Student: The target is a Lachnospiraceae protein containing a Phage-Barnase-EndoU-ColicinE5/D-RelE like nuclease 4 domain, and the sequence may cover just one domain: MCKGTKDLSAILDIYENELCGRVFKYKLNGKIDVEIVFYRENLCHLLGLQHIYGKNKKYLGINGYNKIKNGQLKRNNLKKHNKAEYNRIEIKLDHFDGILDMLKSGEFIKFYQYRTKPLSMIVADFIIYHDKSEYILHLFLRRERSGRNQYSPVSFIVKSNNDRSRNQYIAGQEYKKVTSFEIIELDN

The starting minibinder is: SLEDMSISELHDLMFETEDEELRVKALEADGAAHLKKSGMSDEETQAEIDEARREAKYDGNWY

Here is the predicted structure of the unmutated complex.
């Protein structure tokens, strides 16, 4: 294991400790309310494991989560299974620990997928993003069908600032000013 | 039947469906409809959709 490289169990610990069990509440200009909740079954998709394992449910959703938690699924398993796809998602794994800071300090946009170049293949209502010197973190949010103000985190994307499409998702979009932010702990 | 749907209907389908394959198809149809509305030819529109698929695959985040 290279120095400073976190394995999937360490990433899961971050997810559990920093994101799960909380509601991230935003008020945006235009009287828009956004509430984000992170569920255990969201983790594997945010990491991009569907690109490694396709539709194999043993490695997705809660099943994949439990394999990571139990030590049955590690970065080396991903790499050996599909090295090409692992290389494409590796940046997400390496920057996953930046999500909490993005939630606290990032910027919101109303996302219009048809405005992206190339066109986005992600269906989402909003993006919260965090532009840093070497990379841009994006969390894509989609309104839950039954929720009024509840949004699911449906994709996590990291673009290197050297990527030819680094601004794919944020250029030409509608900025939304955050007028209030709070974190509410869920007691269970 | 996607080709017969309005932009509004495609938008609703993209956000309503729980079928990820259908969601992607509706997304592509919605994108195509927007491009054609802006004056793009059928051939140019298909080229943009093909490029979107390639870029999403490259980034590991198609859908």
């Amino acid at each position: 294991m290279c120095k400073g490289t976190k394995d999937l169990s360490a990433i899961l610990d971050i997810y559990e400790n920093e994101l799960c069990g909380r509601v991230f509440k935003y008020k945006l200009n235009g009287k828009i309310d956004v509430e984000i909740v992170f569920y255990r079954e969201n983790l594997c998709h945010l990491l991009g494991l569907q690109h490694i394992y396709g539709k194999n449910k043993k490695y997705l959703g809660i099943n994949g989560y439990n394999k990571i938690k139990n030590g049955q699924l590690k970065r080396n398993n991903l790499k050996k299974h599909n090295k090409a796809e692992y290389n494409r998602i590796e940046i997400k794994l390496d920057h996953f620990d930046g999500i909490l800071d993005m939630l606290k300090s990032g910027e919101f946009i109303k996302f219009y997928q048809y405005r992206t170049k190339p066109l986005s293949m992600i269906v989402a209502d909003f993006i919260i993003y965090h532009d840093k010197s070497e990379y841009i973190l994006h969390l894509f949010l989609r309104r839950e069908r039954s929720g009024r103000n509840q949004y699911s985190p449906v994709s996590f994307i990291v673009k290197s600032n050297n990527d030819r499409s680094r601004n794919q998702y944020i250029a030409g979009q509608e900025y939304k000013k955050v007028t209030s932010f709070e974190i509410i702990e869920l007691d269970n | 039947s996607l080709e017969d749907m309005s932009i509004s209907e495609l938008h609703d389908l993209m956000f309503e469906t729980e079928d990820e394959e259908l969601r992607v198809k509706a997304l592509e149809a919605d994108g195509a409809a927007h491009l054609k509305k802006s004056g793009m030819s059928d051939e140019e529109t298909q080229a943009e959709i093909d490029e979107a698929r390639r870029e999403a695959k490259y980034d590991g985040n198609w859908y």

Where do they meet?

Tutor: The binder's three helices gather around the target's Pro118 to Ala124 loop, while its tail reaches the target's His45 and His51. These structures and all effects on binding are computed estimates, not measurements.

Student: Each mutation is in the binder, and the best design so far is the reference. Is Glu21Asp + Asp59Gly likely to strengthen binding? The old residues form salt bridges with the target's Lys55 and Lys159, respectively.

Tutor: No, it is predicted to weaken it, and no reliable pose emerges. Shortening one acid and removing the other may cost both bridges.

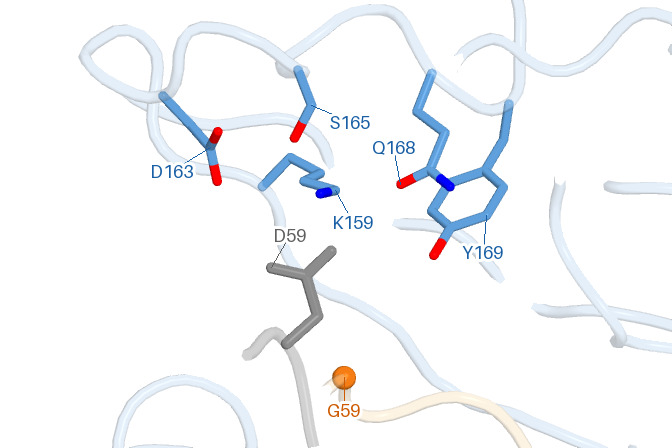
Asp59Gly near the target's Lys159, with the old side chain gray, the new residue orange and target residues blue. Only one of the repeated predictions is pictured each time, with dashes for its possible hydrogen bonds; the text counts only contacts that most of the models share.

Student: Which way does affinity move with Phe15Asn + Glu16Asp? Phe15 lies against the target's Val123, Ala124, Asp125 and Arg142; Glu16 grazes its Arg145.

Tutor: Downward, in the prediction, with the binder's placement uncertain. A small polar asparagine probably cannot cover that patch as the ring does.

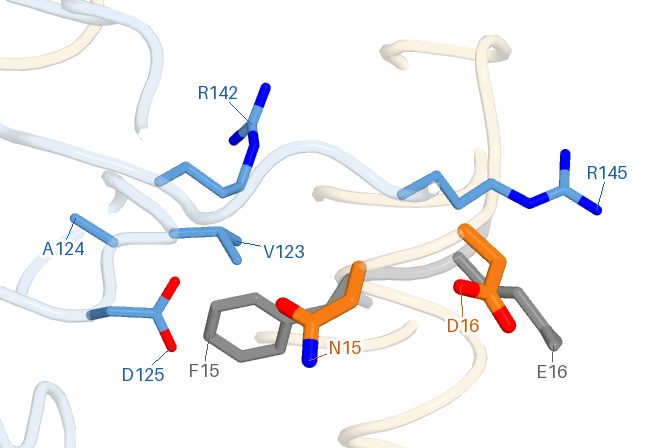
Phe15Asn + Glu16Asp on the reference pose, near the target's Val123, Arg142 and Arg145.

Student: Does Phe15Met + Asp30Tyr make a better binder? Phe15 covers that same patch, and Asp30 only brushes the target's Gln113 and Tyr114.

Tutor: Yes, a far better one by prediction, and it becomes the reference. Met15 keeps only Val123 and Arg142, while Tyr30 rests against the target's Tyr114. That aromatic pairing plausibly helps, though the mutations aren't tested separately.

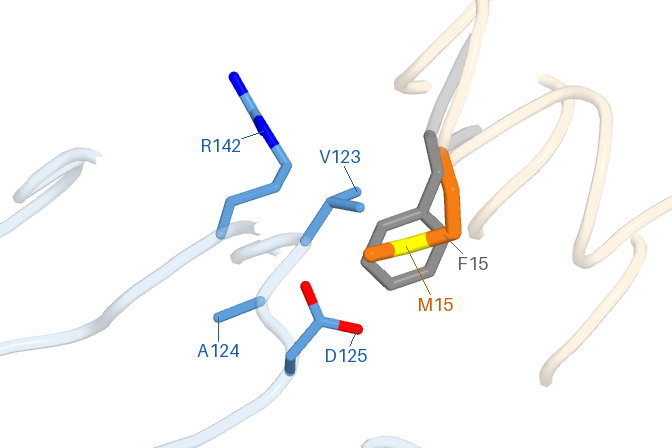
Phe15Met beside the target's Val123, Ala124, Asp125 and Arg142.

Student: What consequence does Tyr30Gln + Trp62Arg have? Tyr30 leans on Tyr114; Trp62 touches the target's Met121 and makes a backbone hydrogen bond to its His51.

Tutor: Predicted binding becomes much weaker. Gln30 still meets Tyr114, but Arg62 hardly reaches the target's His45. The binder shifts, and its Glu55 loses the target's Pro118 and Arg164. Both lost rings may have helped seat it.

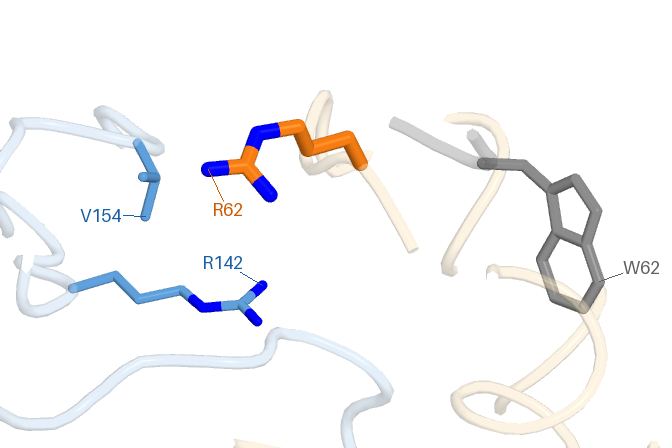
Trp62Arg near the target's Arg142 and Val154, with the old binder overlaid on the new pose.

Student: What's the verdict on Met15Phe + Asn61Asp? Met15 touches Val123 and Arg142, and Asn61 touches the target's Ile157.

Tutor: Favourable: modelled binding improves, so this is the new reference. Phe15 recovers Ala124 and Asp125. Asp61 hydrogen-bonds to the target's Ser120 and Met121 backbone and lies against its Ile122. A carboxylate accepts hydrogen bonds well, so it may fasten the tail to this loop.

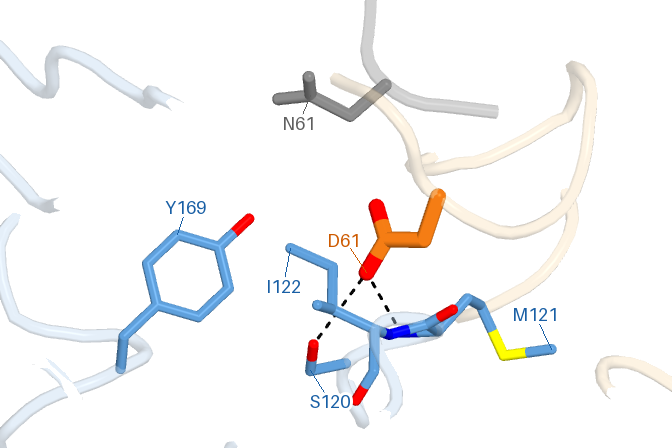
Asn61Asp by the target's Ser120, Met121 and Ile122, with the old binder overlaid on the new pose.

Student: Is Phe15Trp + Glu16Leu + Glu51Arg likely to strengthen binding? Phe15 is back on its patch, Glu16 skims Arg145, and Glu51 rests on the target's Pro118.

Tutor: No, it probably weakens it greatly. Trp15 hydrogen-bonds to Asp125 but leaves Arg142, Leu16 makes a backbone hydrogen bond to Arg145, and Arg51 finds no lasting partner. The binder's Met14 also loses Val123, perhaps because the larger ring disturbs the packing.

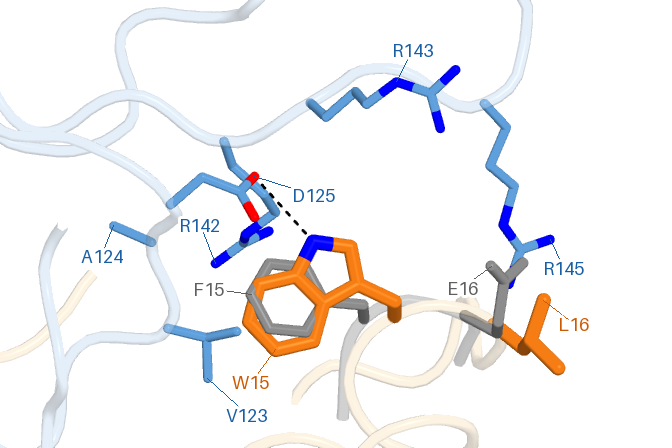
Phe15Trp + Glu16Leu near the target's Val123, Asp125, Arg142 and Arg145.

Student: Where does affinity go with Ser6Thr + Glu55Asn + Trp62Tyr? Ser6 has no stable target contact, Glu55 touches Pro118 and pairs with Arg164, and Trp62 meets the target's Gln50 and His51.

Tutor: Upward, as computed, and all three are carried forward. Thr6 remains unengaged, Asn55 keeps Pro118 without the salt bridge, and Tyr62 only grazes His51 and Ile122. The binder's Asp61 now nestles against Ser120, but the contacts don't really explain the gain.

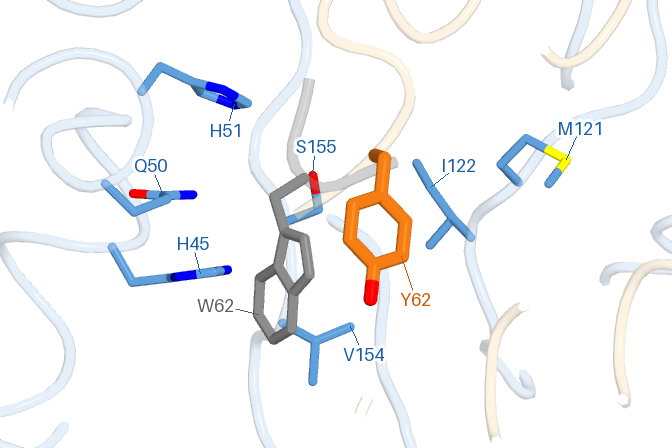
Trp62Tyr near the target's Gln50, His51 and Ile122.

Student: Does Arg23His + Glu51Ser + Tyr63Arg improve the binder? Arg23 lies against the target's Val123 and Arg142, despite sharing the latter's charge. Glu51 now just brushes Pro118, and Tyr63 sits on His45.

Tutor: No, it is predicted to be far worse, with no trustworthy pose. Losing Arg23's reach or Tyr63's ring could matter, but the causes can't be separated.

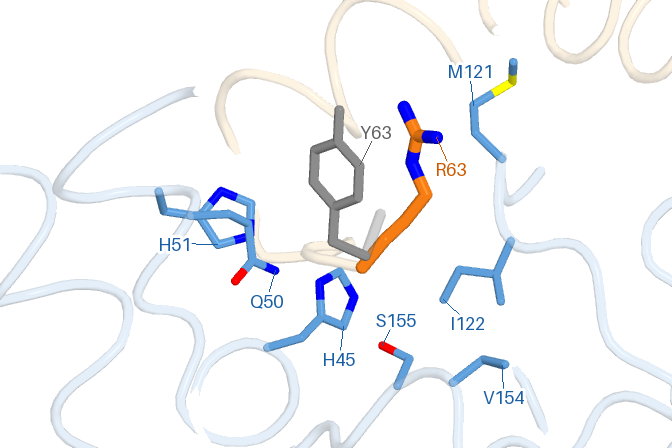
Tyr63Arg near the target's His45, Gln50 and His51.

Student: What does Glu16Ile + Arg23Gln do to binding? Glu16 scarcely touches Arg145, and Arg23 spans Val123 and Arg142.

Tutor: Binding is expected to weaken. Ile16 makes a backbone hydrogen bond to Arg145, Gln23 keeps only Val123, and the binder's Leu27 loses Ile122. Arginine's long side chain may offer packing that outweighs the repulsion.

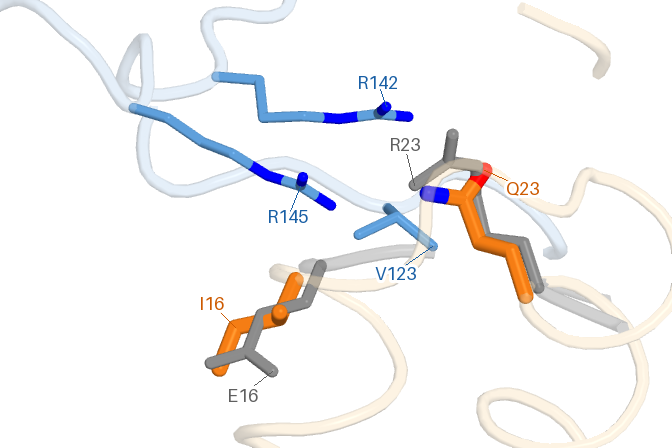
Glu16Ile + Arg23Gln beside the target's Val123, Arg142 and Arg145.

Student: What's the verdict on Leu27Asn + Asn55Asp? Leu27 nestles among the target's Gln113, Met121, Ile122 and Val123, while Asn55 rests on Pro118.

Tutor: Unfavourable, with much weaker predicted binding. Asn27 hydrogen-bonds to Gln113 and the Met121 backbone but gives up Ile122 and Val123. Asp55 hardly touches Pro118, and the binder's Asp61 loses Ser120. Polar bonds seem a poor substitute for hydrophobic packing here.

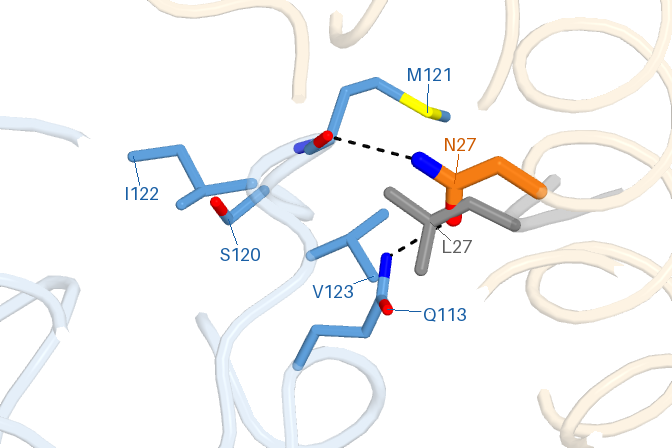
Leu27Asn among the target's Gln113, Met121, Ile122 and Val123.

Student: Is Glu18Arg + Glu28Met likely to strengthen binding? Glu18 has no persistent target contact, and Glu28 lies against Met121.

Tutor: Yes, likely, and it becomes the reference. Arg18 is also unengaged, but Met28 covers the target's Leu119 as well as Met121. A flexible nonpolar side chain should suit them better than an acid, although Arg18 could contribute indirectly.

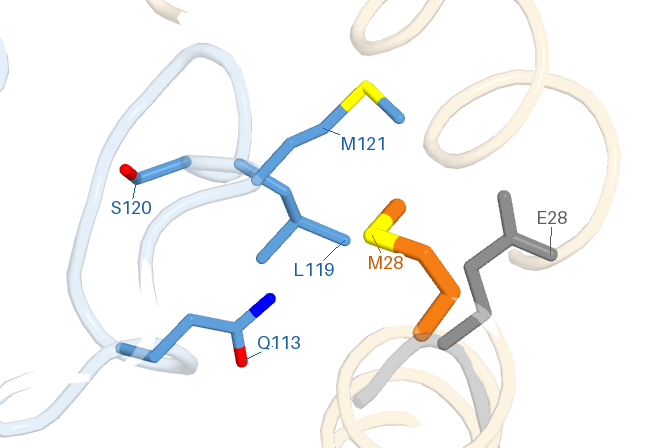
Glu28Met beside the target's Leu119 and Met121.

Student: Which direction does affinity take with Phe15Met + Asp61Asn? Phe15 holds its usual patch. Asp61 now hydrogen-bonds to the target's Tyr169 as well as Ser120 and the Met121 backbone, and touches Ile122.

Tutor: Downward, according to the prediction. Met15 keeps Val123 and Arg142, Asn61 keeps only Ile122, and the pose shifts. Reversing the earlier pair of mutations supports their joint value without dividing the credit.

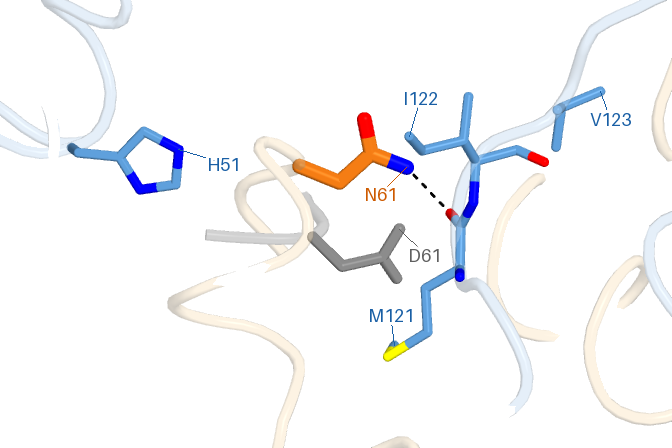
Asp61Asn near the target's Met121 and Ile122, with the old binder overlaid on the new pose.

Student: Does Met14Leu + Tyr62Ser make a better binder? Met14 touches Val123, and Tyr62 now rests on His51.

Tutor: No, a much worse one in the model. Leu14 keeps Val123, but Ser62 has no stable contact. The binder moves, and its Met28 and Leu35 come off Leu119. Serine may be too small to brace the tail.

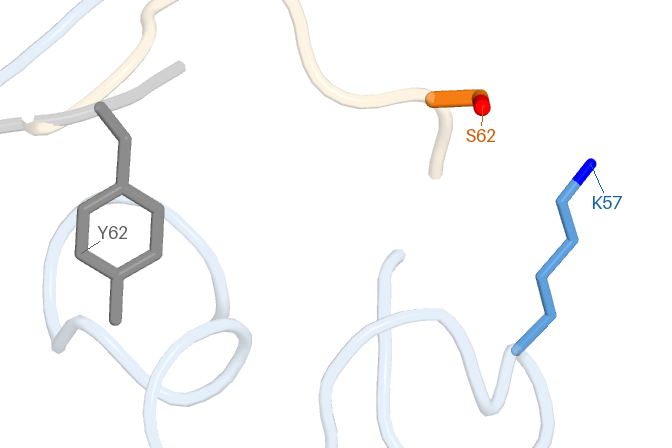
Tyr62Ser with the target's Lys57, the old binder overlaid on the new pose.

Student: What consequence does Phe15Tyr + Gly31Met have? Phe15 covers Val123, Ala124, Asp125 and Arg142, while Gly31 just skirts Gln113 and Tyr114.

Tutor: Computed binding becomes far weaker. Tyr15 hydrogen-bonds to Asp125 but loses Ala124. Met31 presses on Gln113, Tyr114 and Leu119, while the binder's Met28 and Leu35 lose Leu119. The added bulk may crowd out existing packing.

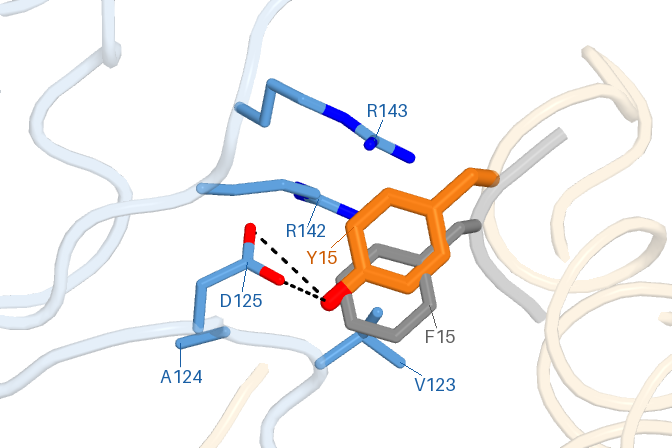
Phe15Tyr beside the target's Val123, Ala124, Asp125 and Arg142.

Student: What's the verdict on Phe15Trp + Asp61Asn? Phe15 sits on that patch, and Asp61 bonds to Ser120, Met121 and Tyr169.

Tutor: Unfavourable: predicted binding weakens. Trp15 moves over to the target's Arg143 and Arg145, and Asn61 makes only glancing contacts. The larger ring and the lost hydrogen bonds are both plausible causes.

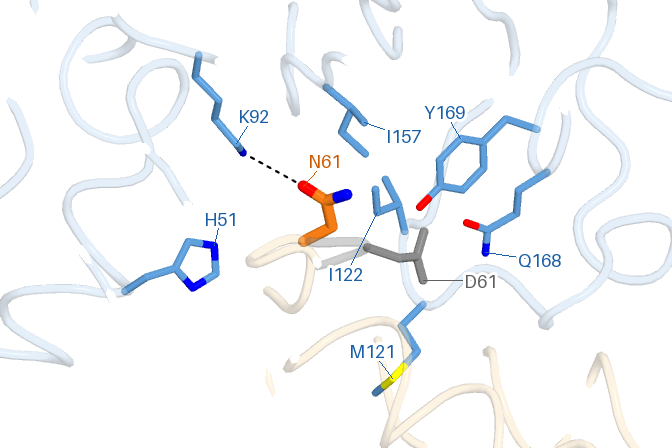
Asp61Asn near the target's Met121, Ile122 and Tyr169.

Student: Is Leu27Val + Tyr58Arg likely to strengthen binding? Leu27 contacts Gln113, Met121, Ile122 and Val123; Tyr58 grazes the target's Arg88.

Tutor: No, it is probably neutral, so the reference stays. Val27 loses Ile122 but keeps the others and adds a backbone hydrogen bond to Gln113. Arg58 likewise only grazes Arg88. A smaller hydrophobic residue apparently suffices at 27.

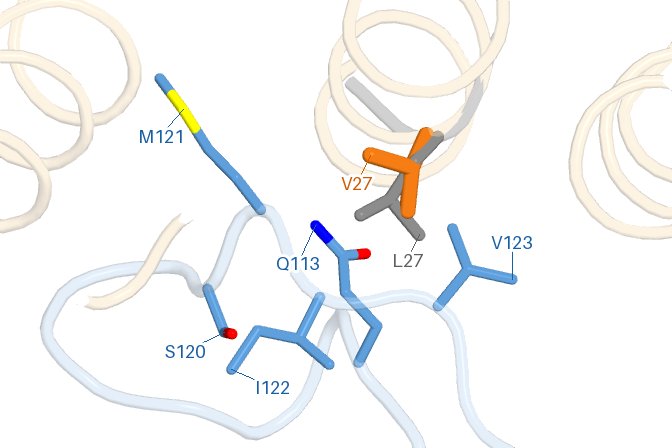
Leu27Val among the target's Gln113, Met121, Ile122 and Val123.

Student: Which design is best overall?

Tutor: The one carrying Ser6Thr + Glu18Arg + Glu28Met + Asp30Tyr + Glu55Asn + Asn61Asp + Trp62Tyr. It is predicted to bind far better than the start, with a confidently modelled interface: SLEDMTISELHDLMFETRDEELRVKALMAYGAAHLKKSGMSDEETQAEIDEARRNAKYDGDYY

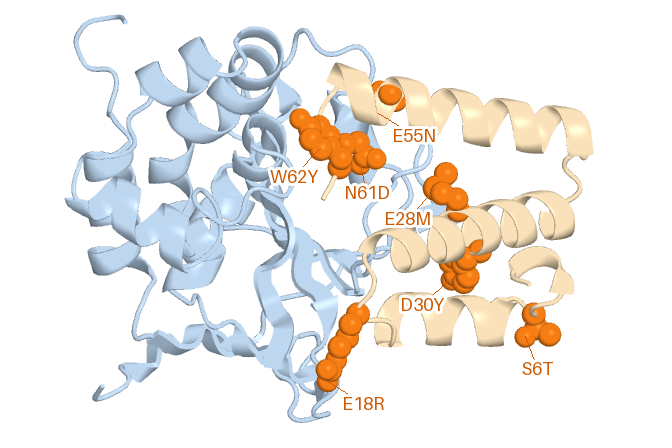
The final complex, with the target pale blue, the binder pale orange and side chains that differ from the start as orange spheres.

Student: So what does this target want from a binder?

Tutor: The predictions favor nonpolar cover for the target's Leu119, Met121 and Val123, supplied by the binder's Met14, Phe15, Met28, Leu35 and a leucine or valine at 27. They also favor the long Arg23 beside the target's Arg142, and Tyr30 against its Tyr114. In the binder's tail, they favor Asp61 hydrogen-bonding to the target's Ser120, Met121 backbone and Tyr169, with aromatic rings at 62 and 63 against its His51 and His45.

The mutations came in groups, so these preferences are inferences. They argue against asparagine at 15 or 27, rings larger than phenylalanine at 15, shortening Arg23, adding bulk at 31, and removing the tail's rings or Asp61's carboxylate. In these models, a new hydrogen bond seldom makes up for lost packing.